A helical minibinder against a DUF3368 domain-containing protein

Target, a DUF3368 domain-containing protein from Campylobacterales (possibly a single domain of it): MALIISDTTTPIILAKTNHLNLLSNFVETVYIPPAVKRELSQKNDGVKEAIERVGFIKVKEISDQNILDEVTSANLDRGEIEAISLALETGLDLIIDERLGRRYAQSKNINIMGLLGILKINLVNGFISYVELLYMLEEFKEVGFRLNPRLEKSFLDSVVGLK

Starting binder, 76 residues: SFLYRNFTEEERKEIALEIYESAQPLFREVKEKYGLGRGGRLSEEERRRLLREVSERLEPIVAEIVERHEREKARR

Computed backbone of the complex, before any changes:
Amino acid sequence: MALIISDTTTPIILAKTNHLNLLSNFVETVYIPPAVKRELSQKNDGVKEAIERVGFIKVKEISDQNILDEVTSANLDRGEIEAISLALETGLDLIIDERLGRRYAQSKNINIMGLLGILKINLVNGFISYVELLYMLEEFKEVGFRLNPRLEKSFLDSVVGLK
Amino acid sequence: SFLYRNFTEEERKEIALEIYESAQPLFREVKEKYGLGRGGRLSEEERRRLLREVSERLEPIVAEIVERHEREKARR
Repeated sequence: MALIISDTTTPIILAKTNHLNLLSNFVETVYIPPAVKRELSQKNDGVKEAIERVGFIKVKEISDQNILDEVTSANLDRGEIEAISLALETGLDLIIDERLGRRYAQSKNINIMGLLGILKINLVNGFISYVELLYMLEEFKEVGFRLNPRLEKSFLDSVVGLK
Repeated sequence: SFLYRNFTEEERKEIALEIYESAQPLFREVKEKYGLGRGGRLSEEERRRLLREVSERLEPIVAEIVERHEREKARR
């Protein structure tokens, strides 16, 4: 099983907190589009190297130019355009947190999740405990994960009492 | 899960909020101990040790909160 990541935020947060394994716990392969790889390569913060070292994160080229042309007309950044195009081409699930990109992907019936969804899948499948999840969320916030208070409360309500 | 069998949705939300609030002093203590709020950086091994320490300290706090709510529910 595989999924696609649409931007640099998720891989940066997971790399900086040493939790890239949260992805490999439930998928065999993570694809990133070329634009996301280029952006990671420009940051010079060790994240690109960490992502390359884990072995399950791979660059995937878009092969269907018609799909790419269609998605390019949307008002989205290049990483999202490429990731949504890959999701349409492959049928794979998509990690995407930006509001407009999420709406567009959903309008195309792409299954989406965000960083909070990654935490919840790991909890439900028993890869992490509830208390580990609580602390990991704090770690994510420390390295720049932004989460409005209403979404945070809704998420915390949704995970209490799960494995 | 076990927790959902014993509590209504509203009770679970109350428990979730109490757990979250009770965890904050521990999170602050740990961040100060390891210098995280002052630009401190942790190795991969230190982060694993820290995750384990926090989890071990938070588990009894969560258990006490849940057990108290169970006792209060049983008296009703």

The site lay mainly on the target's helical stretches from Tyr130 to Lys141 and from Glu152 to Ser158, with loop residues Val160 and Gly161 and a patch from Lys16 to His19. It mixed hydrophobic side chains with many acidic ones, and the binder met it with two helices and nearby loops. All structures and binding effects described here came from computation, and none was measured. Each variant carried one mutation in the binder and was compared with the working design, the best one up to that point.

The mutation p.Ser55Arg, in helix 2, ranked lower than the starting design. Serine had only grazed the target's Val131 and Glu132, whereas arginine lay against Val131 and formed a salt bridge with Glu132. However, binder Leu51 lost contact with Glu132, and binder Lys31 lost its bridge to target Glu138. The new ion pair apparently did not repay those losses.

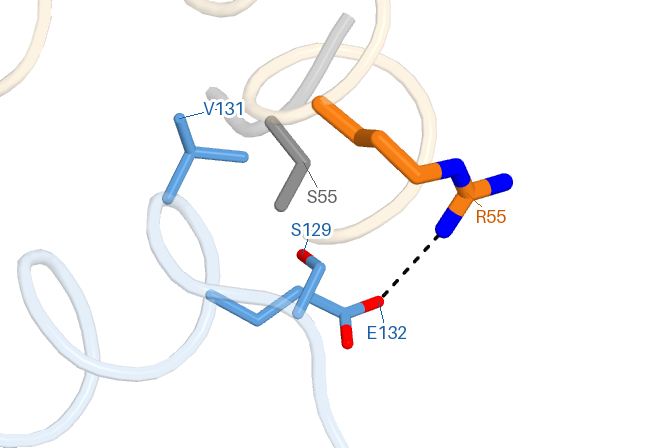
The mutation p.Ser55Arg near Ser129, Val131 and Glu132, with the old side chain gray, the new one orange and target residues blue. Only one of the repeated predictions is pictured each time, with dashes for its possible hydrogen bonds; only those that persist from model to model count as bonds in the text.

With p.Phe27Asp, in helix 1, predicted affinity was about unchanged. The ring had rested on target Leu134, Tyr135 and Glu138. Aspartate, in a different binding pose, met Ser129 and Val131 and hydrogen-bonded to the backbone of Tyr130 and Val131. The tie therefore compared two arrangements and said little about whether the original pose needed the ring. Phe27 stayed.

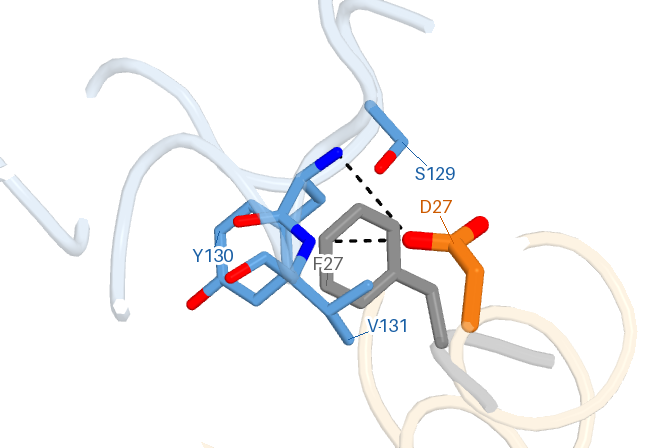
The mutation p.Phe27Asp by target Ser129, Tyr130 and Val131, with the old binder laid onto the new pose.

Predicted binding was stronger with p.Lys13Gln, also in helix 1. Lysine had touched target Asp157, and glutamine, in a shifted pose, reached Lys153 and Ser154 as well. Binder Arg12 gained a salt bridge to Asp157 and binder Ala16 settled against Leu156 and Asp157, while Phe27 and Lys31 let go of target Glu138. Removing a positive charge near the target's Lys153 plausibly allowed this seating. This variant became the working design.

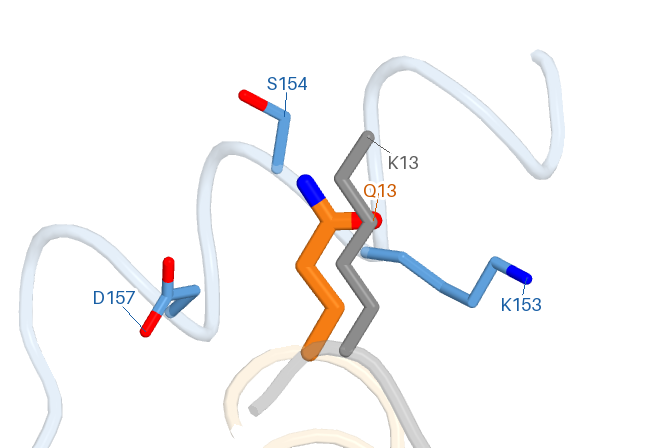
The mutation p.Lys13Gln by target Lys153, Ser154 and Asp157, with the old binder laid onto the new pose.

At the binder's N-terminus, p.Ser1Gly ranked far lower. Serine had made no steady contact, and glycine merely brushed target Gly161. Yet the pose shifted, parting binder Ala16 from target Asp157 and binder Tyr20 and Gln24 from Glu138. Extra backbone freedom may have contributed, but the local contacts did not explain so large an effect.

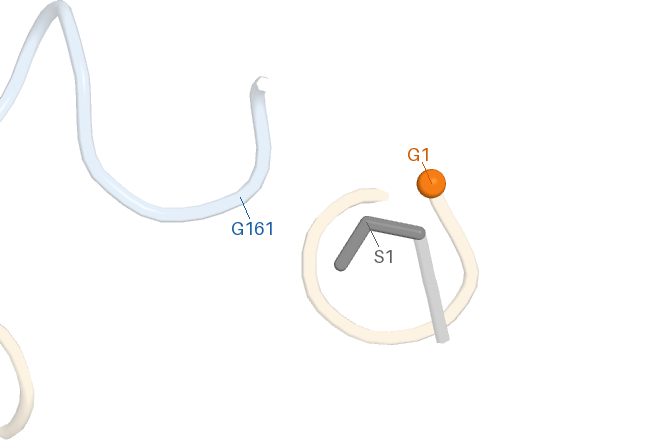
The mutation p.Ser1Gly near target Gly161, with the old binder laid onto the new pose.

At the same position, p.Ser1His left predicted affinity much as it was. Like serine, histidine made no lasting contact with the target, which suggested that a larger side chain here was tolerated but had nothing to offer. Serine was retained.

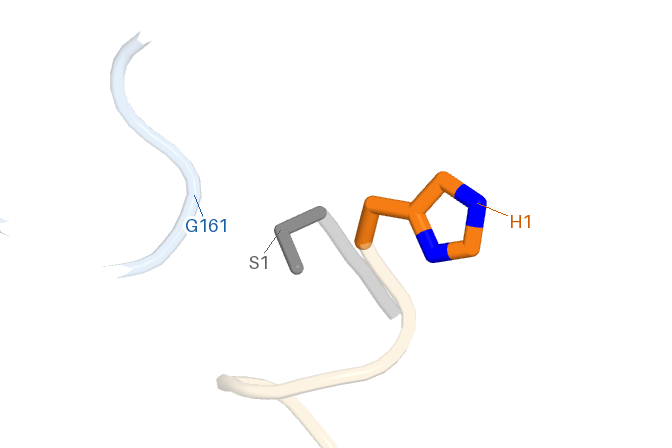
The mutation p.Ser1His, shown with target Gly161.

Predicted affinity fell steeply with p.Ala23Gly in helix 1. The alanine methyl had lightly touched target Leu134, and glycine had no steady contact. Binder Ala16 also left Asp157, and Tyr20 and Gln24 left Glu138. Glycine favors helices much less than alanine does, so the cost may have come more from loosening this helix than from losing one small contact.

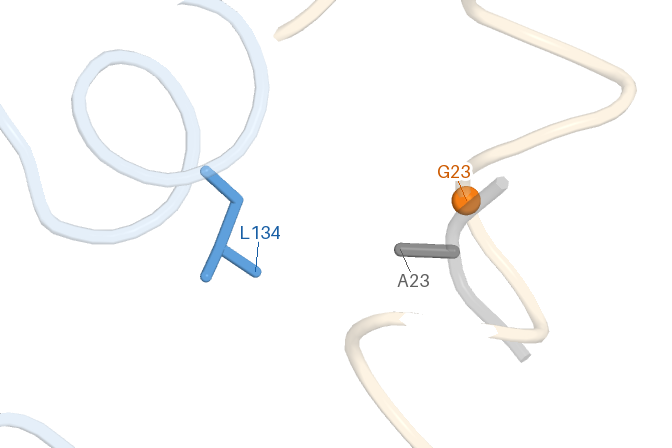
The mutation p.Ala23Gly beside target Leu134.

The variant p.Ala16Lys, earlier in that helix, had weaker predicted binding. Alanine had fitted against target Leu156, Asp157 and Val160. Lysine appeared in another pose altogether, touching the target's Asn18 and His19, hydrogen-bonding to the Thr17 backbone and pairing with Glu139. The likely reading was that a long, charged side chain could not fit where the methyl had been.

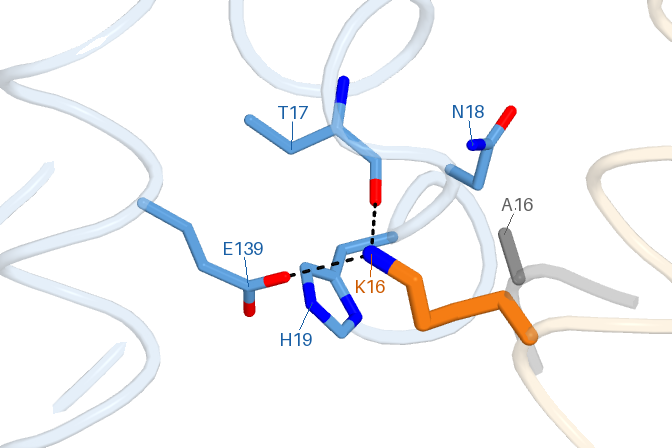
The mutation p.Ala16Lys by target Thr17, Asn18, His19 and Glu139, with the old binder laid onto the new pose.

Removing a hydroxyl from helix 1 with p.Tyr20Phe made little difference to the ranking. Tyrosine had lain among target Leu134, Leu137, Glu138 and Leu156 and hydrogen-bonded to Lys141. Phenylalanine kept the leucine contacts but lost the polar partners, and binder Gln24 also released Glu138. The ring against the leucines thus seemed to be what mattered. Tyrosine remained in the working design.

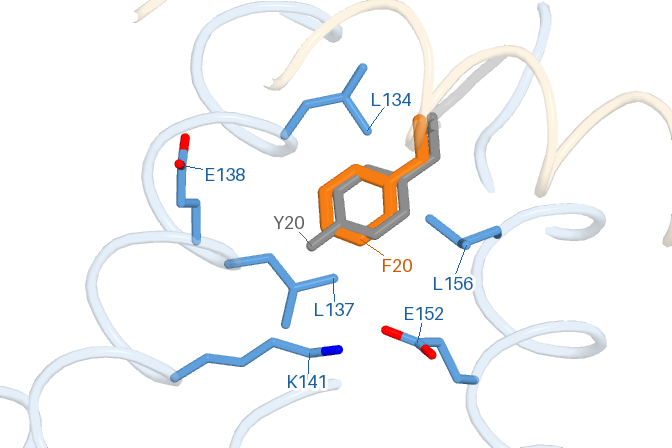
The mutation p.Tyr20Phe among target Leu134, Leu137, Glu138, Lys141 and Leu156.

With p.Arg12Tyr, in helix 1, predicted binding was much weaker. Arginine's salt bridge to target Asp157 gave way to a tyrosine contact with Val160, and the pose shifted. Binder Gln13 and Leu17 came off Lys153, and Ala16 came off Asp157. New hydrogen bonds elsewhere did not compensate, suggesting that the ion pair helped hold this end of the helix in register.

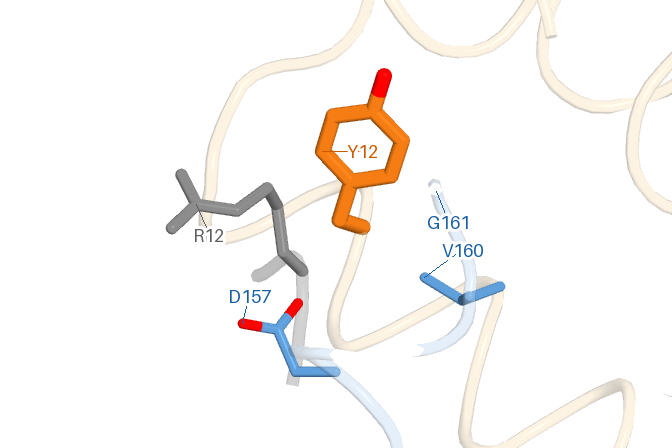
The mutation p.Arg12Tyr near target Asp157, Val160 and Gly161.

Next door, p.Gln13Glu ranked about level with the working design and was not kept. Glutamate touched the same target residues, Lys153, Ser154 and Asp157, although it put a like charge near Asp157. Attraction to Lys153 may have offset that repulsion. Since both amide and acid served, the earlier gain probably owed more to removing lysine than to anything unique to glutamine.

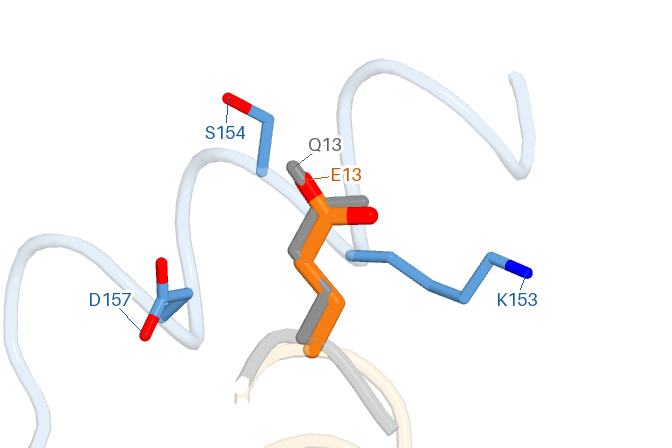
The mutation p.Gln13Glu against target Lys153, Ser154 and Asp157.

The mutation p.Tyr20Arg brought a large fall in predicted affinity. Arginine kept contact with target Leu156 but gave up Leu134, Leu137, Glu138 and the hydrogen bond to Lys141. In a shifted pose it sat near the like-charged Lys153 and paired with Asp157, while binder Arg12 lost its own bridge to that residue. In effect, it seemed to exchange hydrophobic packing for a partner the binder already had.

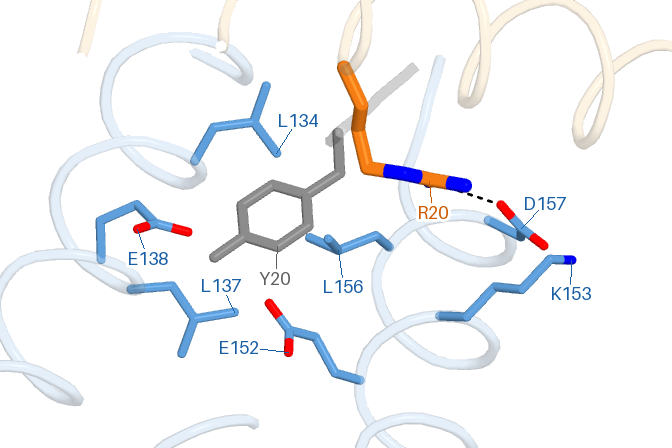
The mutation p.Tyr20Arg with target Leu134, Leu137, Lys153, Leu156 and Asp157.

A charge reversal in helix 2, p.Arg47Asp, ranked lower. Arginine had bridged to target Glu132 and Glu139, hydrogen-bonded to His19 and leaned on Tyr135. Aspartate instead hydrogen-bonded to Asn18 and brought its negative charge close to Glu139, and binder Ala16 and Tyr20 lost contacts too. A short acid was presumably a poor match for this acidic patch.

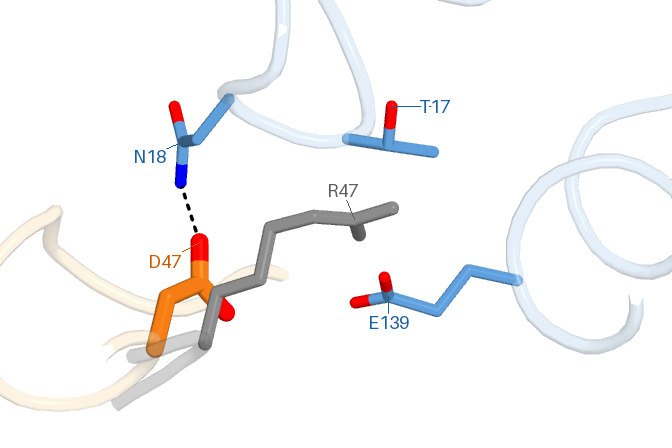
The mutation p.Arg47Asp by target Thr17, Asn18 and Glu139, with the old binder laid onto the new pose.

Predicted binding also weakened with p.Glu14Arg in helix 1. Glutamate had only skimmed target Lys153, and arginine found no steady partner. Elsewhere binder Ala16 lost Asp157, Gln24 lost Glu138 and Phe27 lost Val131. A positive charge near Lys153 may again have been unfavorable, though the direct contacts were too slight to establish that.

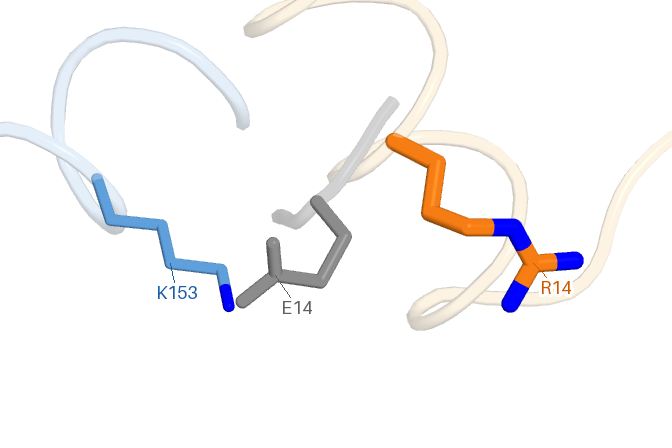
The mutation p.Glu14Arg near target Lys153.

In the loop between the helices, p.Arg41His lowered predicted affinity. Arginine had rested against target Asn18, which the shorter histidine scarcely reached. Binder Ala16, Tyr20 and Phe27 each lost contact with a target neighbor as well. The change may have disturbed the binder's overall seating, but the contacts did not show how.

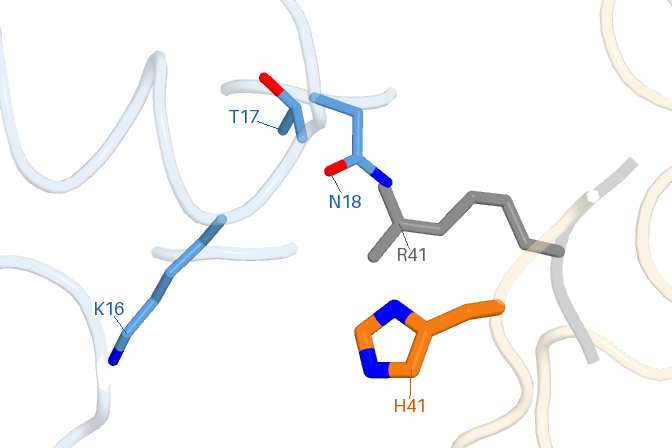
The mutation p.Arg41His near target Lys16, Thr17 and Asn18.

For p.Gln24Lys, in helix 1, predicted affinity rose. Glutamine had touched and hydrogen-bonded to target Glu138, while lysine kept the contact without the hydrogen bond. No salt bridge appeared, so the contacts alone did not account for the gain, but a positive charge beside this acidic surface could have provided longer-range attraction. The working design now carried both Gln13 and Lys24.

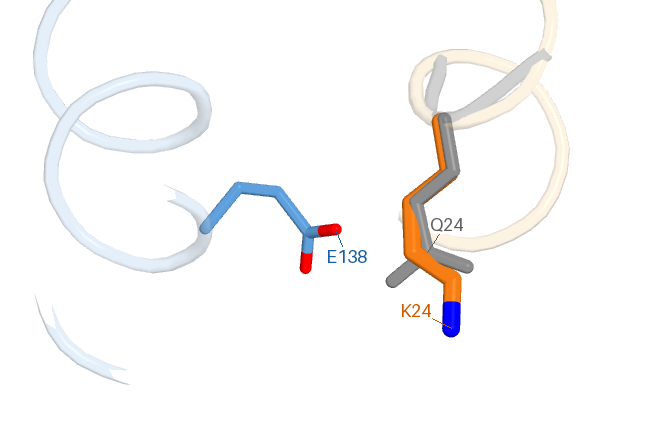
The mutation p.Gln24Lys beside target Glu138.

On that background, p.Ser55Tyr ranked about the same. The ring made fuller contact with target Val131 than serine had, to no evident benefit. Since arginine had also reached Val131 and ranked lower, extra contact from this helix 2 position seemed to be worth little. Serine stayed.

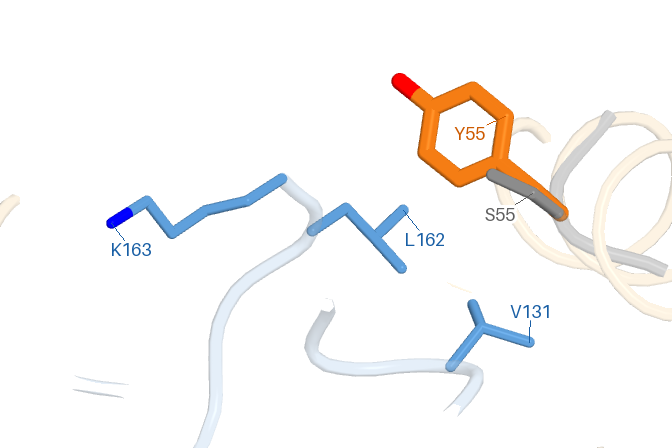
The mutation p.Ser55Tyr with target Val131, Leu162 and Lys163.

Predicted binding was far weaker for p.Tyr20Glu. Tyrosine had by now been hydrogen-bonding to target Glu138 as well as Lys141, while covering Leu134, Leu137 and Leu156. Glutamate lost all of this and lay near the like-charged Glu152. The pose shifted, and binder Ala16 and Leu17 lost their hold on the helix bearing Lys153 and Leu156. With either charge disfavored and phenylalanine tolerated, this position appeared to need a hydrophobic ring.

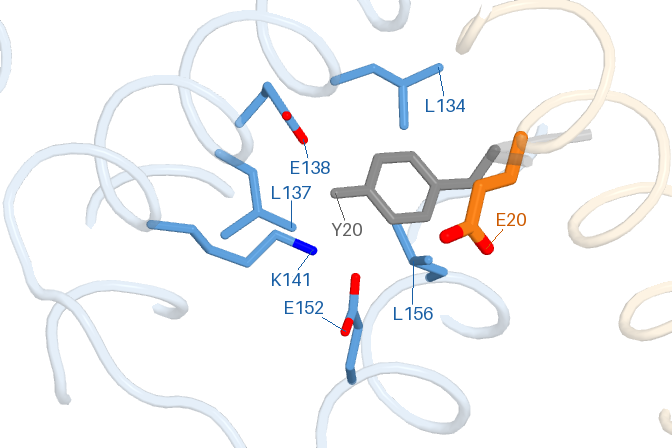
The mutation p.Tyr20Glu with target Leu134, Leu137, Glu138, Lys141, Glu152 and Leu156.

The loop mutation p.Arg41Gly left the ranking essentially unchanged and was not adopted. In this working design arginine hydrogen-bonded to the backbone of target Lys16, whereas glycine made no steady contact. That bond therefore looked dispensable, and histidine's earlier penalty was hard to blame on lost contact alone, although the two variants had different backgrounds.

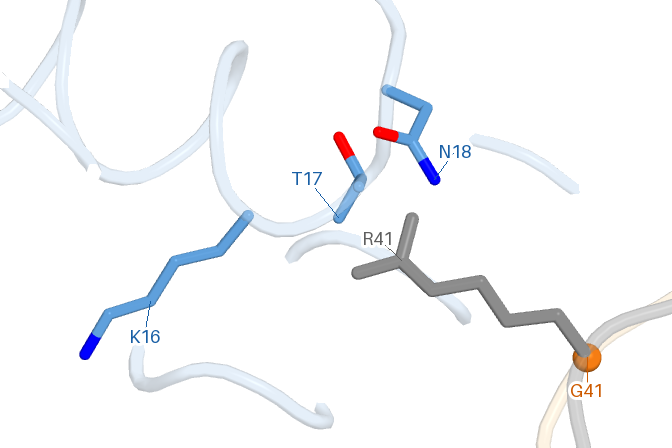
The mutation p.Arg41Gly near target Lys16, Thr17 and Asn18.

The best design overall combined p.Lys13Gln and p.Gln24Lys. It ranked far higher than the start, and its interface was predicted with confidence.

Final binder: SFLYRNFTEEERQEIALEIYESAKPLFREVKEKYGLGRGGRLSEEERRRLLREVSERLEPIVAEIVERHEREKARR

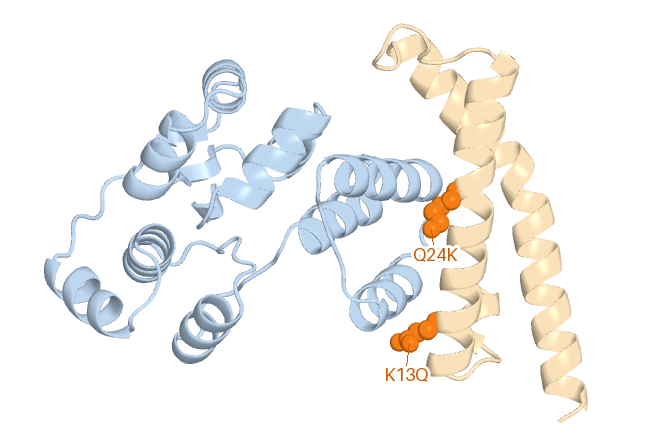
The whole final complex, with the target pale blue, the binder pale orange and the side chains that differ from the start as orange spheres.

For this target, the predictions favored a closely seated helix 1, with an aromatic ring at binder position 20 against the target's Leu134, Leu137 and Leu156, and alanines at 16 and 23. Around that core they favored Arg12 paired with target Asp157, glutamine or glutamate at 13 near Lys153, Lys24 beside Glu138, and Arg47 between Glu132 and Glu139. Binder Phe27, Leu42, Leu50, Leu51 and Val54 together covered the target's Val131 and Tyr135, although these trials did not establish that any of them was required.

The predictions argued against charge at 20, a long charged side chain at 16, tyrosine at 12, an acid at 47, and the basic residues tried at 13 and 14. Glycine at 1 or 23, histidine at 41 and arginine at 55 were also disfavored. Adding a salt bridge was not enough by itself: the favored designs matched the local charge while keeping helix 1 against the target's leucines and Asp157.